The target is a RadC-like JAB domain-containing protein from unclassified Actinomycetes, and the sequence used here may be just one domain of it.

Target sequence: MFSTSVLDVPRPLIDPITSLVEALSVAALALPRPRNNGTIVLCMDQQQRGVHLFRTSYISRTTIHHIVRECCHVSSLHSVVLFSIRSVPPICPNDPFVLENITNTLNAAGLHLHDWVVIGAGGMYCPRSLVDPVDPWRHGSVCL

The site is a largely nonpolar surface built from proline-rich loops, short helices and a strand. Against it lies a helical minibinder of 66 residues.

Starting binder sequence: MTVKEKMDRFKKYQNRASGYYSKEQHIANLRIFYGYLLIKAKEKGDEEEIKEAESLYNEFLEEIKQ

Modelled complex:
């Protein structure tokens, strides 16, 4: 888990979030105390500027629908970045199925999943990287 | 990405966290991910991809006998 200075964090509605490192710096502002198995949701507009940031519980069918409900109250919202925190370990072999479910449910509500980042003991990874060569972060992700 | 590339990436990520998985969990996770790859190959109807996934799975089964 990285901590960055407030001066380096992309400002909401002003600074586009153009890398995974920048997205992580924003997500760090919402880290729970104490740390738990949950999901941080970073909402972005079409210019990839942060417009909303909130926490929810462990990713499930119910949690994804809760995210959609929260997002329907946010004007200008185009896409989301999800940061799921797991106790240990970060990778789960079913993650590609979960990724499909998240993507399809968000798309049905008119929302784009920009990326899903899973954070656990021993590191982090993006489940899309298991199945998709395309990097949604133009400057490269912290490639996992 | 090929089936082999996807499998190699999964192994890479799991190995990075190897201290958090038992040997049995490592094997179980690999079986599940091979199953995912085979399901996706069958959904596409890609016979070459199906054969590759089956071949890699059989190779994996032989490796875990050691």
């Amino acid at each position: 888990m990285f901590s960055t200075s407030v001066l380096d964090v992309p400002r909401p509605l002003i600074d586009p979030i153009t890398s995974l490192v920048e997205a992580l710096s924003v997500a760090a502002l919402a880290l729970p105390r104490p740390r738990n198995n949950g999901t941080i949701v970073l909402c972005m507009d079409q210019q990839q500027r942060g417009v909303h940031l909130f926490r929810t519980s462990y990713i499930s069918r119910t949690t994804i629908h809760h995210i959609v409900r929260e997002c329907c109250h946010v004007s200008s919202l185009h896409s989301v970045v999800l940061f799921s925190i797991r106790s240990v370990p970060p990778i789960c072999p079913n993650d590609p199925f979960v990724l499909e479910n998240i993507t399809n449910t968000l798309n049905a509500a008119g929302l784009h999943l920009h990326d899903w980042v899973v954070i656990g003991a021993g590191g982090m990874y993006c489940p899309r990287s298991l199945v998709d060569p395309v990097d949604p972060w133009r400057h490269g992700s912290v490639c996992l | 990405m090929t089936v082999k590339e996807k499998m190699d990436r999964f192994k890479k990520y799991q190995n990075r966290a190897s201290g958090y998985y038992s040997k049995e969990q490592h094997i179980a996770n690999l079986r599940i991910f091979y199953g995912y790859l085979l399901i996706k190959a069958k959904e596409k109807g890609d016979e070459e991809e199906i054969k590759e996934a089956e071949s890699l799975y059989n190779e994996f089964l032989e490796e875990i006998k050691q």

All the structures here are predicted, and every verdict on binding is computed from them rather than measured.

At the start, the binder's first helix runs across target Pro89, Ile91, Tyr125 and the stretch from Ser129 to Val131. Its second helix meets target Pro93, Pro96, Phe97 and Glu100. Every residue numbered above 66 belongs to the target, and every replacement is made in the binder. Each variant is built on, and compared with, the best design so far, which we call the template.

The predicted binding call for Arg9Phe is a loss. In the template, Arg9 on the first helix donates a hydrogen bond to the backbone of target Ser129. A phenyl ring has no such donor, which may account for the result, although the variant cannot be placed on the target reliably enough to read new contacts. The template keeps Arg9.

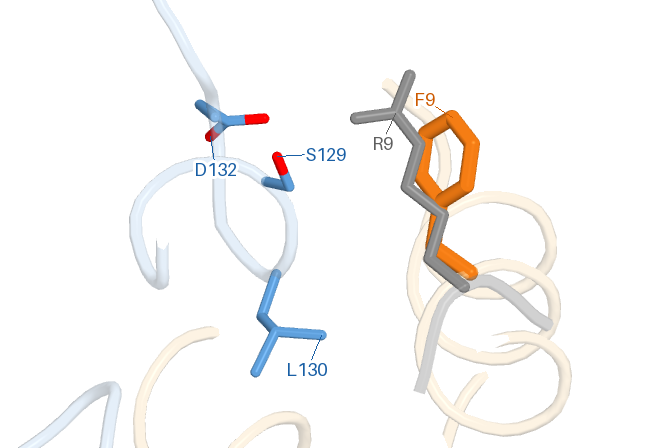
Arg9Phe beside target Ser129, Leu130 and Asp132, with the old side chain in gray, the new one in orange and the target's residues in blue. Throughout, dashed lines are the polar contacts of just the one model drawn; the text counts only contacts that most of the models share.

In the presence of Tyr13Ile and Lys40Ile, modelled binding appears greatly diminished. Tyr13, on the first helix, rests against target Ile91, Tyr125 and Leu130, and hydrogen bonds to Ser129 and the backbone of Leu144. Lys40, on the second helix, forms a salt bridge with target Glu100. Isoleucine can supply none of these polar interactions. The variant has no dependable pose, and we cannot divide the blame between the two replacements. Both are dropped.

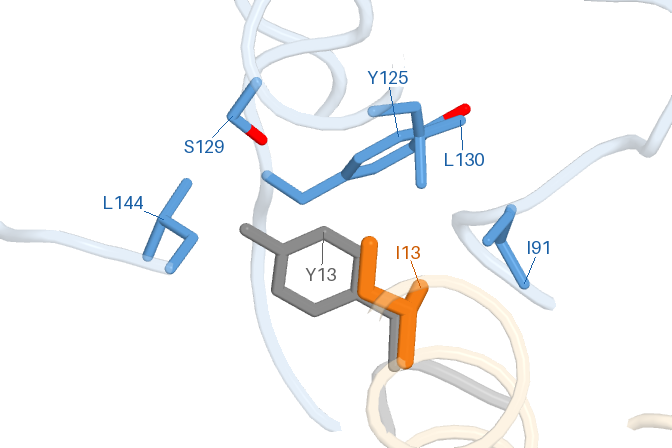
Tyr13Ile, laid onto the template's pose, with target Ile91, Tyr125, Ser129, Leu130 and Leu144.

Now, when it comes to Lys6Phe with Phe33Tyr, predicted binding gets much worse. Lys6 on the first helix normally leans on target Val131, and Phe33 on the second touches target Leu130. One replacement trades a flexible chain for a bulky ring, and the other brings a hydroxyl to a nonpolar contact. Either could disturb the fit, but the modelled complex is too uncertain to say, and neither is kept.

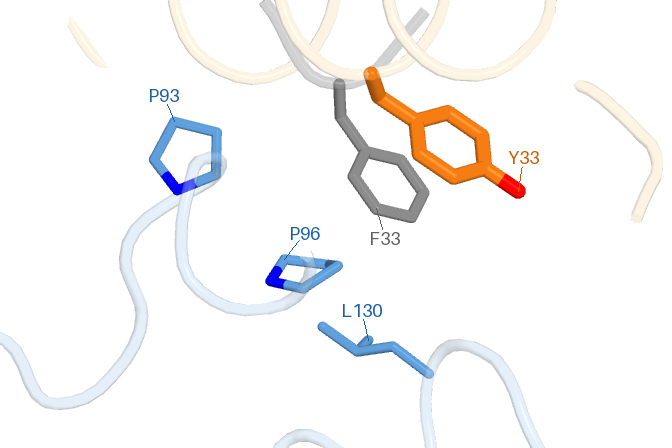
Phe33Tyr, superimposed on the template's pose, near target Pro93, Pro96 and Leu130.

For Arg9His, the computed call is a loss. Histidine can donate a hydrogen bond, but it is much shorter than arginine, so it plausibly cannot reach the backbone of target Ser129. No trustworthy arrangement emerges in which to check this, and arginine stays.

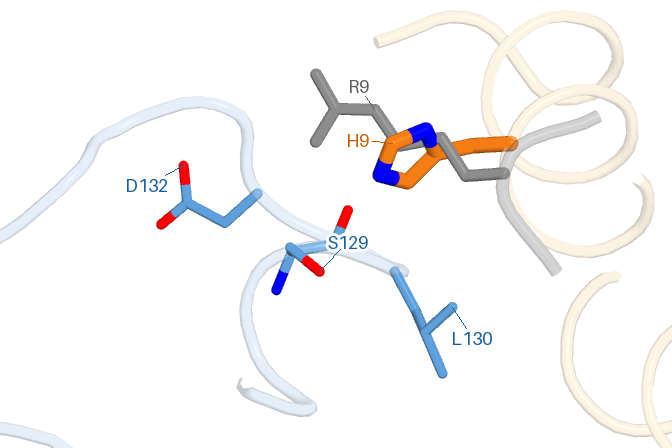
Arg9His with target Ser129, Leu130 and Asp132.

With Met1Asp in place, predicted binding appears diminished. Met1, in the loop that begins the binder, lies along target Leu130, Val131, Asp132 and Pro133. Aspartate offers less nonpolar surface and would bring a negative charge near Asp132. Both explanations are inferences, since the variant's position on the target is unresolved. Met1 is retained.

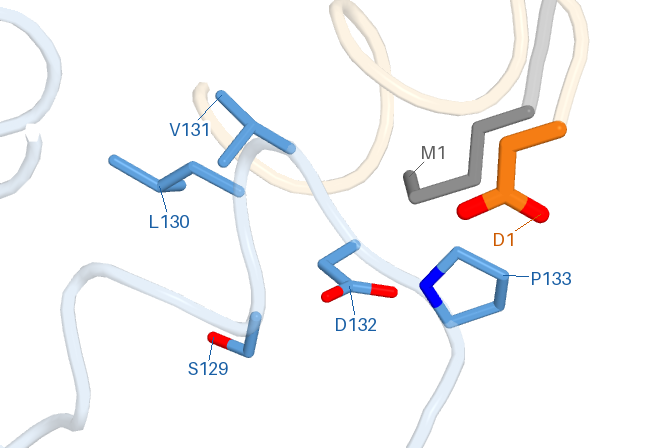
Met1Asp beside the target stretch from Ser129 to Pro133.

When it comes to Phe33Met, binding is expected to get worse. Methionine is still hydrophobic, so greasiness alone seems insufficient next to target Leu130, and the shape of the phenyl ring may also matter. The variant yields no reliable contacts to compare, and the starting design remains the template.

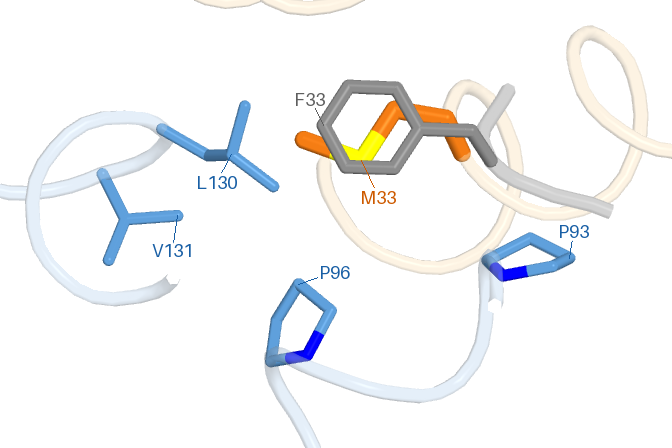
Phe33Met among target Pro93, Pro96, Leu130 and Val131.

The predicted call for Phe10His with Tyr13Ala is a loss. Phe10, on the first helix, sits among target Ile91, Pro93 and Leu130. Histidine would put a polar ring into that nonpolar patch, while alanine removes nearly all of the side chain with which Tyr13 reaches the target. The docking is uncertain and the two effects cannot be separated. Neither replacement goes forward.

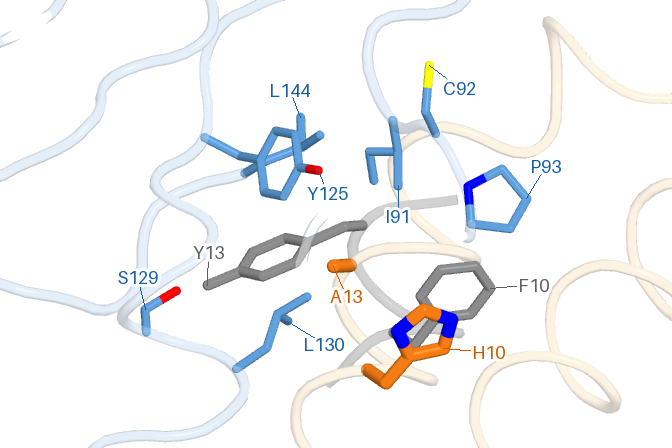
Tyr13Ala and Phe10His with target Ile91, Pro93, Tyr125, Ser129 and Leu130.

In the presence of Ala17Tyr, modelled binding appears enhanced. Alanine at this first-helix position only grazes target Pro89. Tyrosine reaches across to Pro90, Ile91, Gly122 and Gly123, and hydrogen bonds to the backbone of Met124. Glycines leave the main chain exposed, so a ring can lie close against them while its hydroxyl finds a backbone partner. The replacement appears to fill unused space, and this variant becomes the template.

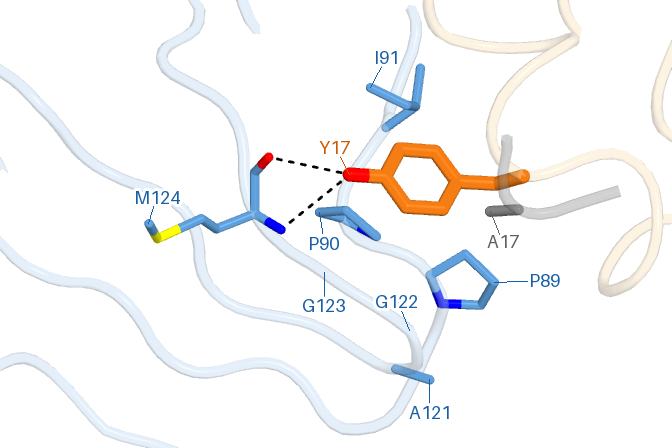
Ala17Tyr with target Pro89 to Ile91 and Ala121 to Met124.

Now, when it comes to Tyr17Phe with Phe33His, predicted binding gets much worse. Phenylalanine lacks the hydroxyl that bonds to target Met124, and histidine puts polar nitrogens where Phe33, in this template, touches target Pro93. Either change could be costly, but with two replacements and no settled pose, we cannot assign the loss to that hydrogen bond. Both are discarded.

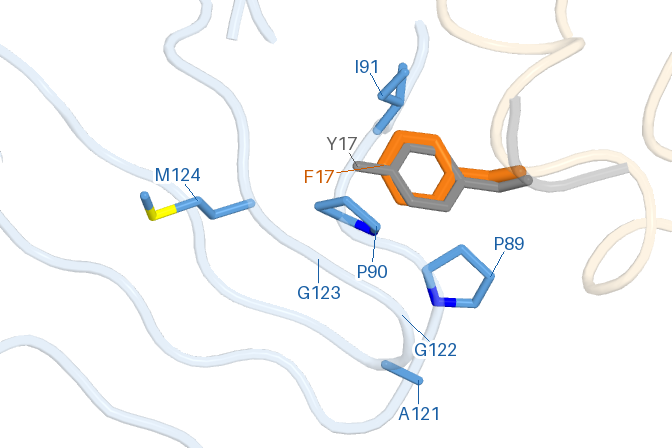
Tyr17Phe near target Pro90, Ile91, Gly122, Gly123 and Met124.

The computed binding call for Tyr13Glu is a large gain. Tyr13 in the template touches target Ile91, Tyr125, Ser129 and Leu130, with a hydrogen bond to Ser129. Glutamate keeps only the packing against Ile91 and Tyr125, so the contacts do not explain the improvement. One possibility is that a slimmer, charged side chain suits this spot with Tyr17 now one helical turn away. Glu13 joins the template.

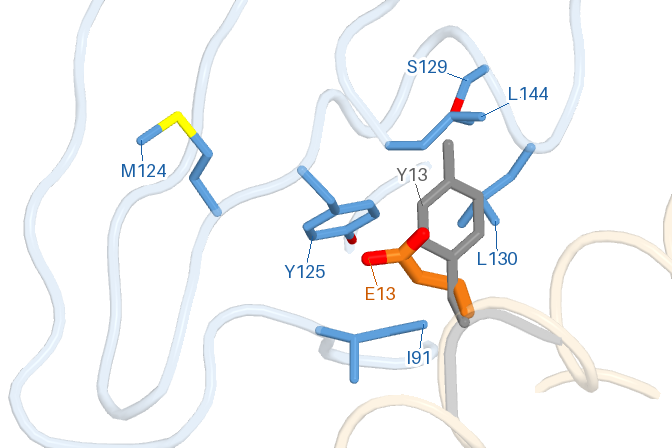
Tyr13Glu beside target Ile91, Tyr125, Ser129 and Leu130.

With Tyr17Ala in place, predicted binding appears greatly diminished. This reversal gives up the ring's packing on the target from Pro89 to Ile91 and on the two glycines, along with the bond to Met124. Alanine merely brushes Pro89 and Pro90. Elsewhere, Met1 picks up target Leu130 and Phe33 loses target Pro93. Because the replacement comes alone, it is good evidence that Tyr17 still matters alongside Glu13, and tyrosine stays.

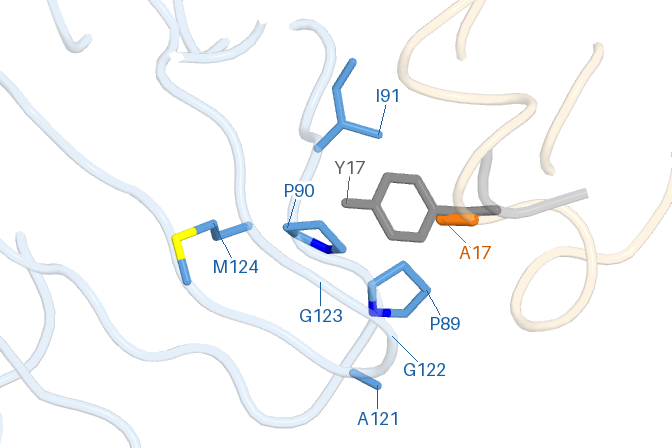
Tyr17Ala with target Pro89, Pro90, Ile91, Gly122, Gly123 and Met124.

When it comes to Glu13Tyr with Asn29Leu, modelled binding gets much worse. Tyrosine regains target Leu130 and the hydrogen bond to Ser129, while leucine on the second helix touches target Pro93 as asparagine does. Met1 gains Leu130, but Phe10 loses it, Phe33 leaves Pro96, and binder Tyr21 loses its hydrogen bond to the Ile91 backbone. The outcome agrees with the earlier preference for Glu13, though Leu29 may contribute. The template is unchanged.

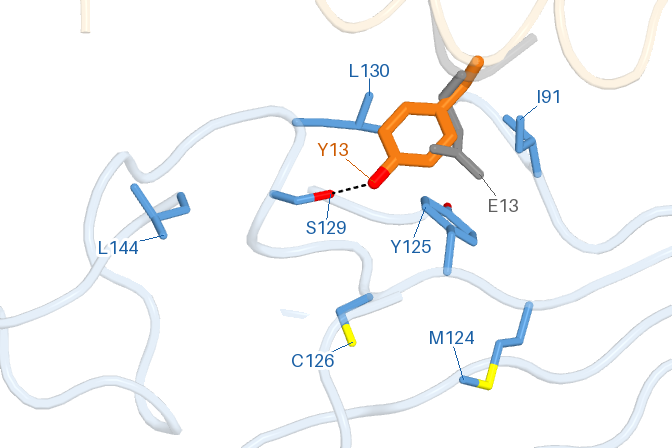
Glu13Tyr among target Ile91, Tyr125, Ser129 and Leu130.

For Ile32Thr with Glu48Ala, the predicted call is a gain. Threonine, on the second helix, keeps isoleucine's branched shape and its contact with target Pro93 while being smaller and more polar. Position 48, on the third helix, has no lasting contact with the target before or after. The contacts offer no explanation, and neither replacement can be credited alone. Both enter the template.

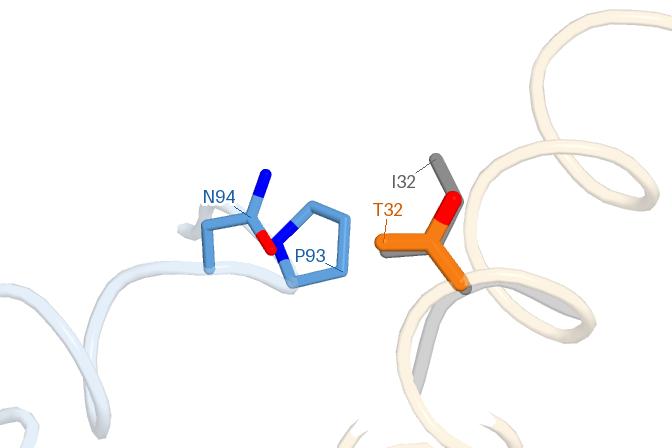
Ile32Thr next to target Pro93 and Asn94.

In the presence of Arg9Lys, computed binding appears diminished. Lysine preserves the positive charge and the packing against target Leu130, but the hydrogen bond to the Ser129 backbone disappears. Taken with the phenylalanine and histidine variants, this suggests that the position needs the reach and hydrogen-bonding geometry of arginine's guanidinium group. Arg9 is kept.

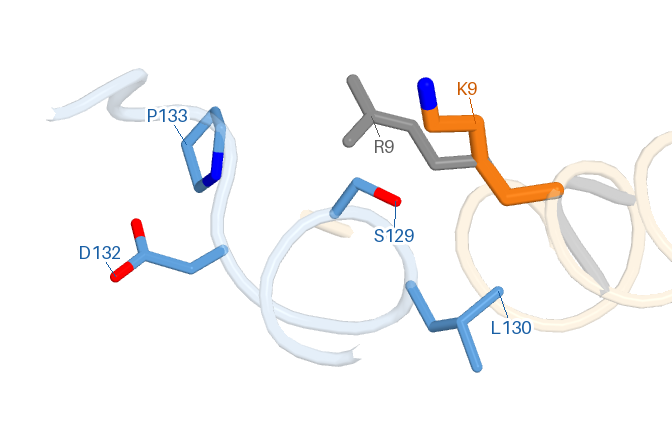
Arg9Lys with target Ser129, Leu130, Asp132 and Pro133.

Now, when it comes to Tyr17Met with Phe33Met, binding is expected to get much worse. In the template, Tyr17 spans the target's Pro89 loop and glycine pair, and Phe33 rests on target Pro93 and Pro96. Aromatic faces pack well against proline rings, and flexible methionines may be poor substitutes. No credible placement is available to test that idea, and the share of each replacement is unknown. Both rings stay.

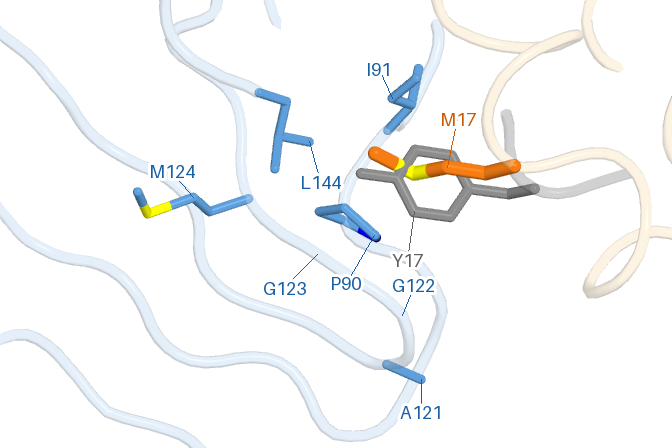
Tyr17Met near target Pro90, Ile91, Gly122, Gly123 and Met124.

The predicted binding call for Glu13Met is a loss. Methionine touches target Ile91 and Tyr125 just as glutamate does, although Tyr17 loses its contact with target Pro89. Since the two side chains are similar in length, slimness alone seems not to account for glutamate's advantage. Its charge or polarity may help in a way the contacts do not reveal, and Glu13 remains.

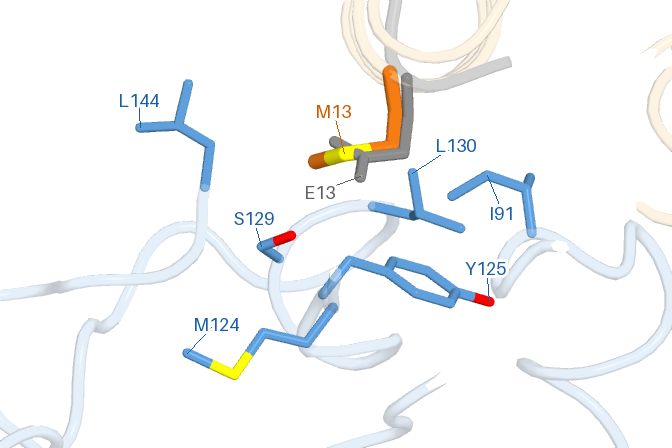
Glu13Met beside target Ile91, Met124, Tyr125 and Ser129.

With Lys6Pro in place, modelled binding appears greatly diminished. Lysine lies against target Val131, whereas proline scarcely reaches Leu130. Met1 also loses its hold on target Val131, Asp132 and Pro133. Proline lacks the backbone hydrogen that a helix uses for bonding, so it probably distorts the start of the first helix and displaces the binder's amino terminus. The replacement is dropped.

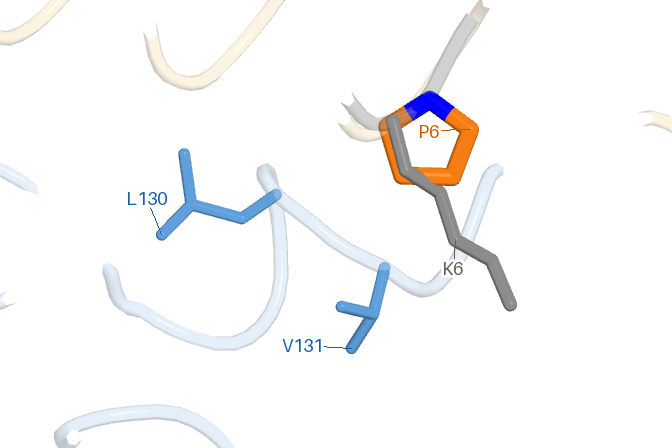
Lys6Pro with target Leu130 and Val131.

When it comes to Gln14Tyr with Asn29Asp, predicted binding gets better. Glutamine on the first helix hardly meets target Ile91, while tyrosine settles against it. Aspartate keeps asparagine's contact with target Pro93, and Tyr21 gives up its hydrogen bond to the Ile91 backbone. Fuller cover of the nonpolar Ile91 side chain is a plausible reason for the gain, but the new charge at position 29 could also matter. Both replacements are carried forward.

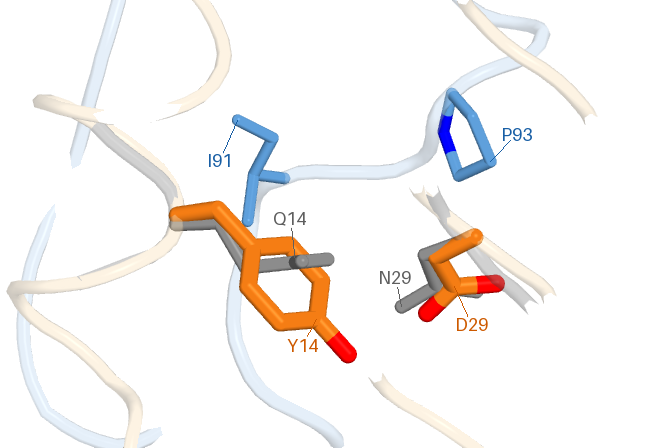
Asn29Asp and Gln14Tyr with target Ile91 and Pro93.

The computed call for Tyr20Gln with Tyr21Phe is essentially no change. Tyr20, at the end of the first helix, touches target Pro89 and Ala121, and glutamine keeps only Pro89. In the following loop, Tyr21 touches Pro89, and phenylalanine adds Ile91. The changes may offset each other, or both positions may be tolerant. The template keeps its tyrosines.

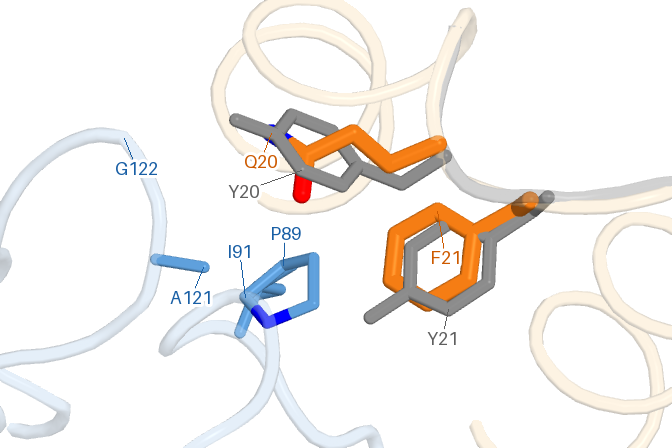
Tyr20Gln and Tyr21Phe near target Pro89, Ile91, Ala121 and Gly122.

The best design overall therefore carries Tyr13Glu, Gln14Tyr, Ala17Tyr, Asn29Asp, Ile32Thr and Glu48Ala. It is predicted to bind far better than the starting design, and its interface is modelled with confidence.

Final binder sequence: MTVKEKMDRFKKEYNRYSGYYSKEQHIADLRTFYGYLLIKAKEKGDEAEIKEAESLYNEFLEEIKQ

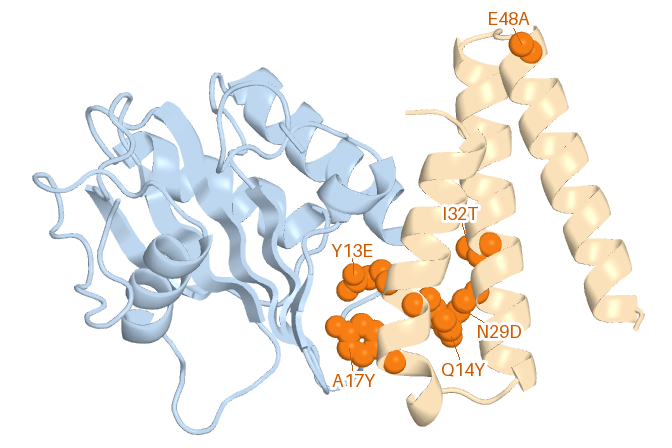
The whole final complex, with the target in pale blue, the binder in pale orange and the side chains that differ from the start as orange spheres.

What does this target want from a binder? On the first helix, the predictions favor tyrosine at position 17, lying across target Pro89 to Ile91 and Gly122 and Gly123. Its packing is more consistent than its hydrogen bond, since in the final model it is binder Arg16 that bonds to the Met124 backbone. Alongside Tyr17, they favor glutamate at position 13 over tyrosine or methionine, and they prefer arginine at position 9 to reach the Ser129 backbone. Phe10 and Tyr14 cover target Ile91, while Met1 and Lys6 rest on Val131.

On the second helix, the predictions favor phenylalanine at position 33, against target Pro93, Pro96 and Leu130. Tyr36 covers target Pro96, Phe97 and Val131, and Lys40 pairs with Glu100, though neither is tested alone. Tyr14, Asp29, Thr32 and Ala48 are supported only as members of pairs. The changes to avoid, by these predictions, are shrinking Tyr17, replacing Arg9 or Phe33, putting aspartate at position 1 and putting proline at position 6 in the first helix.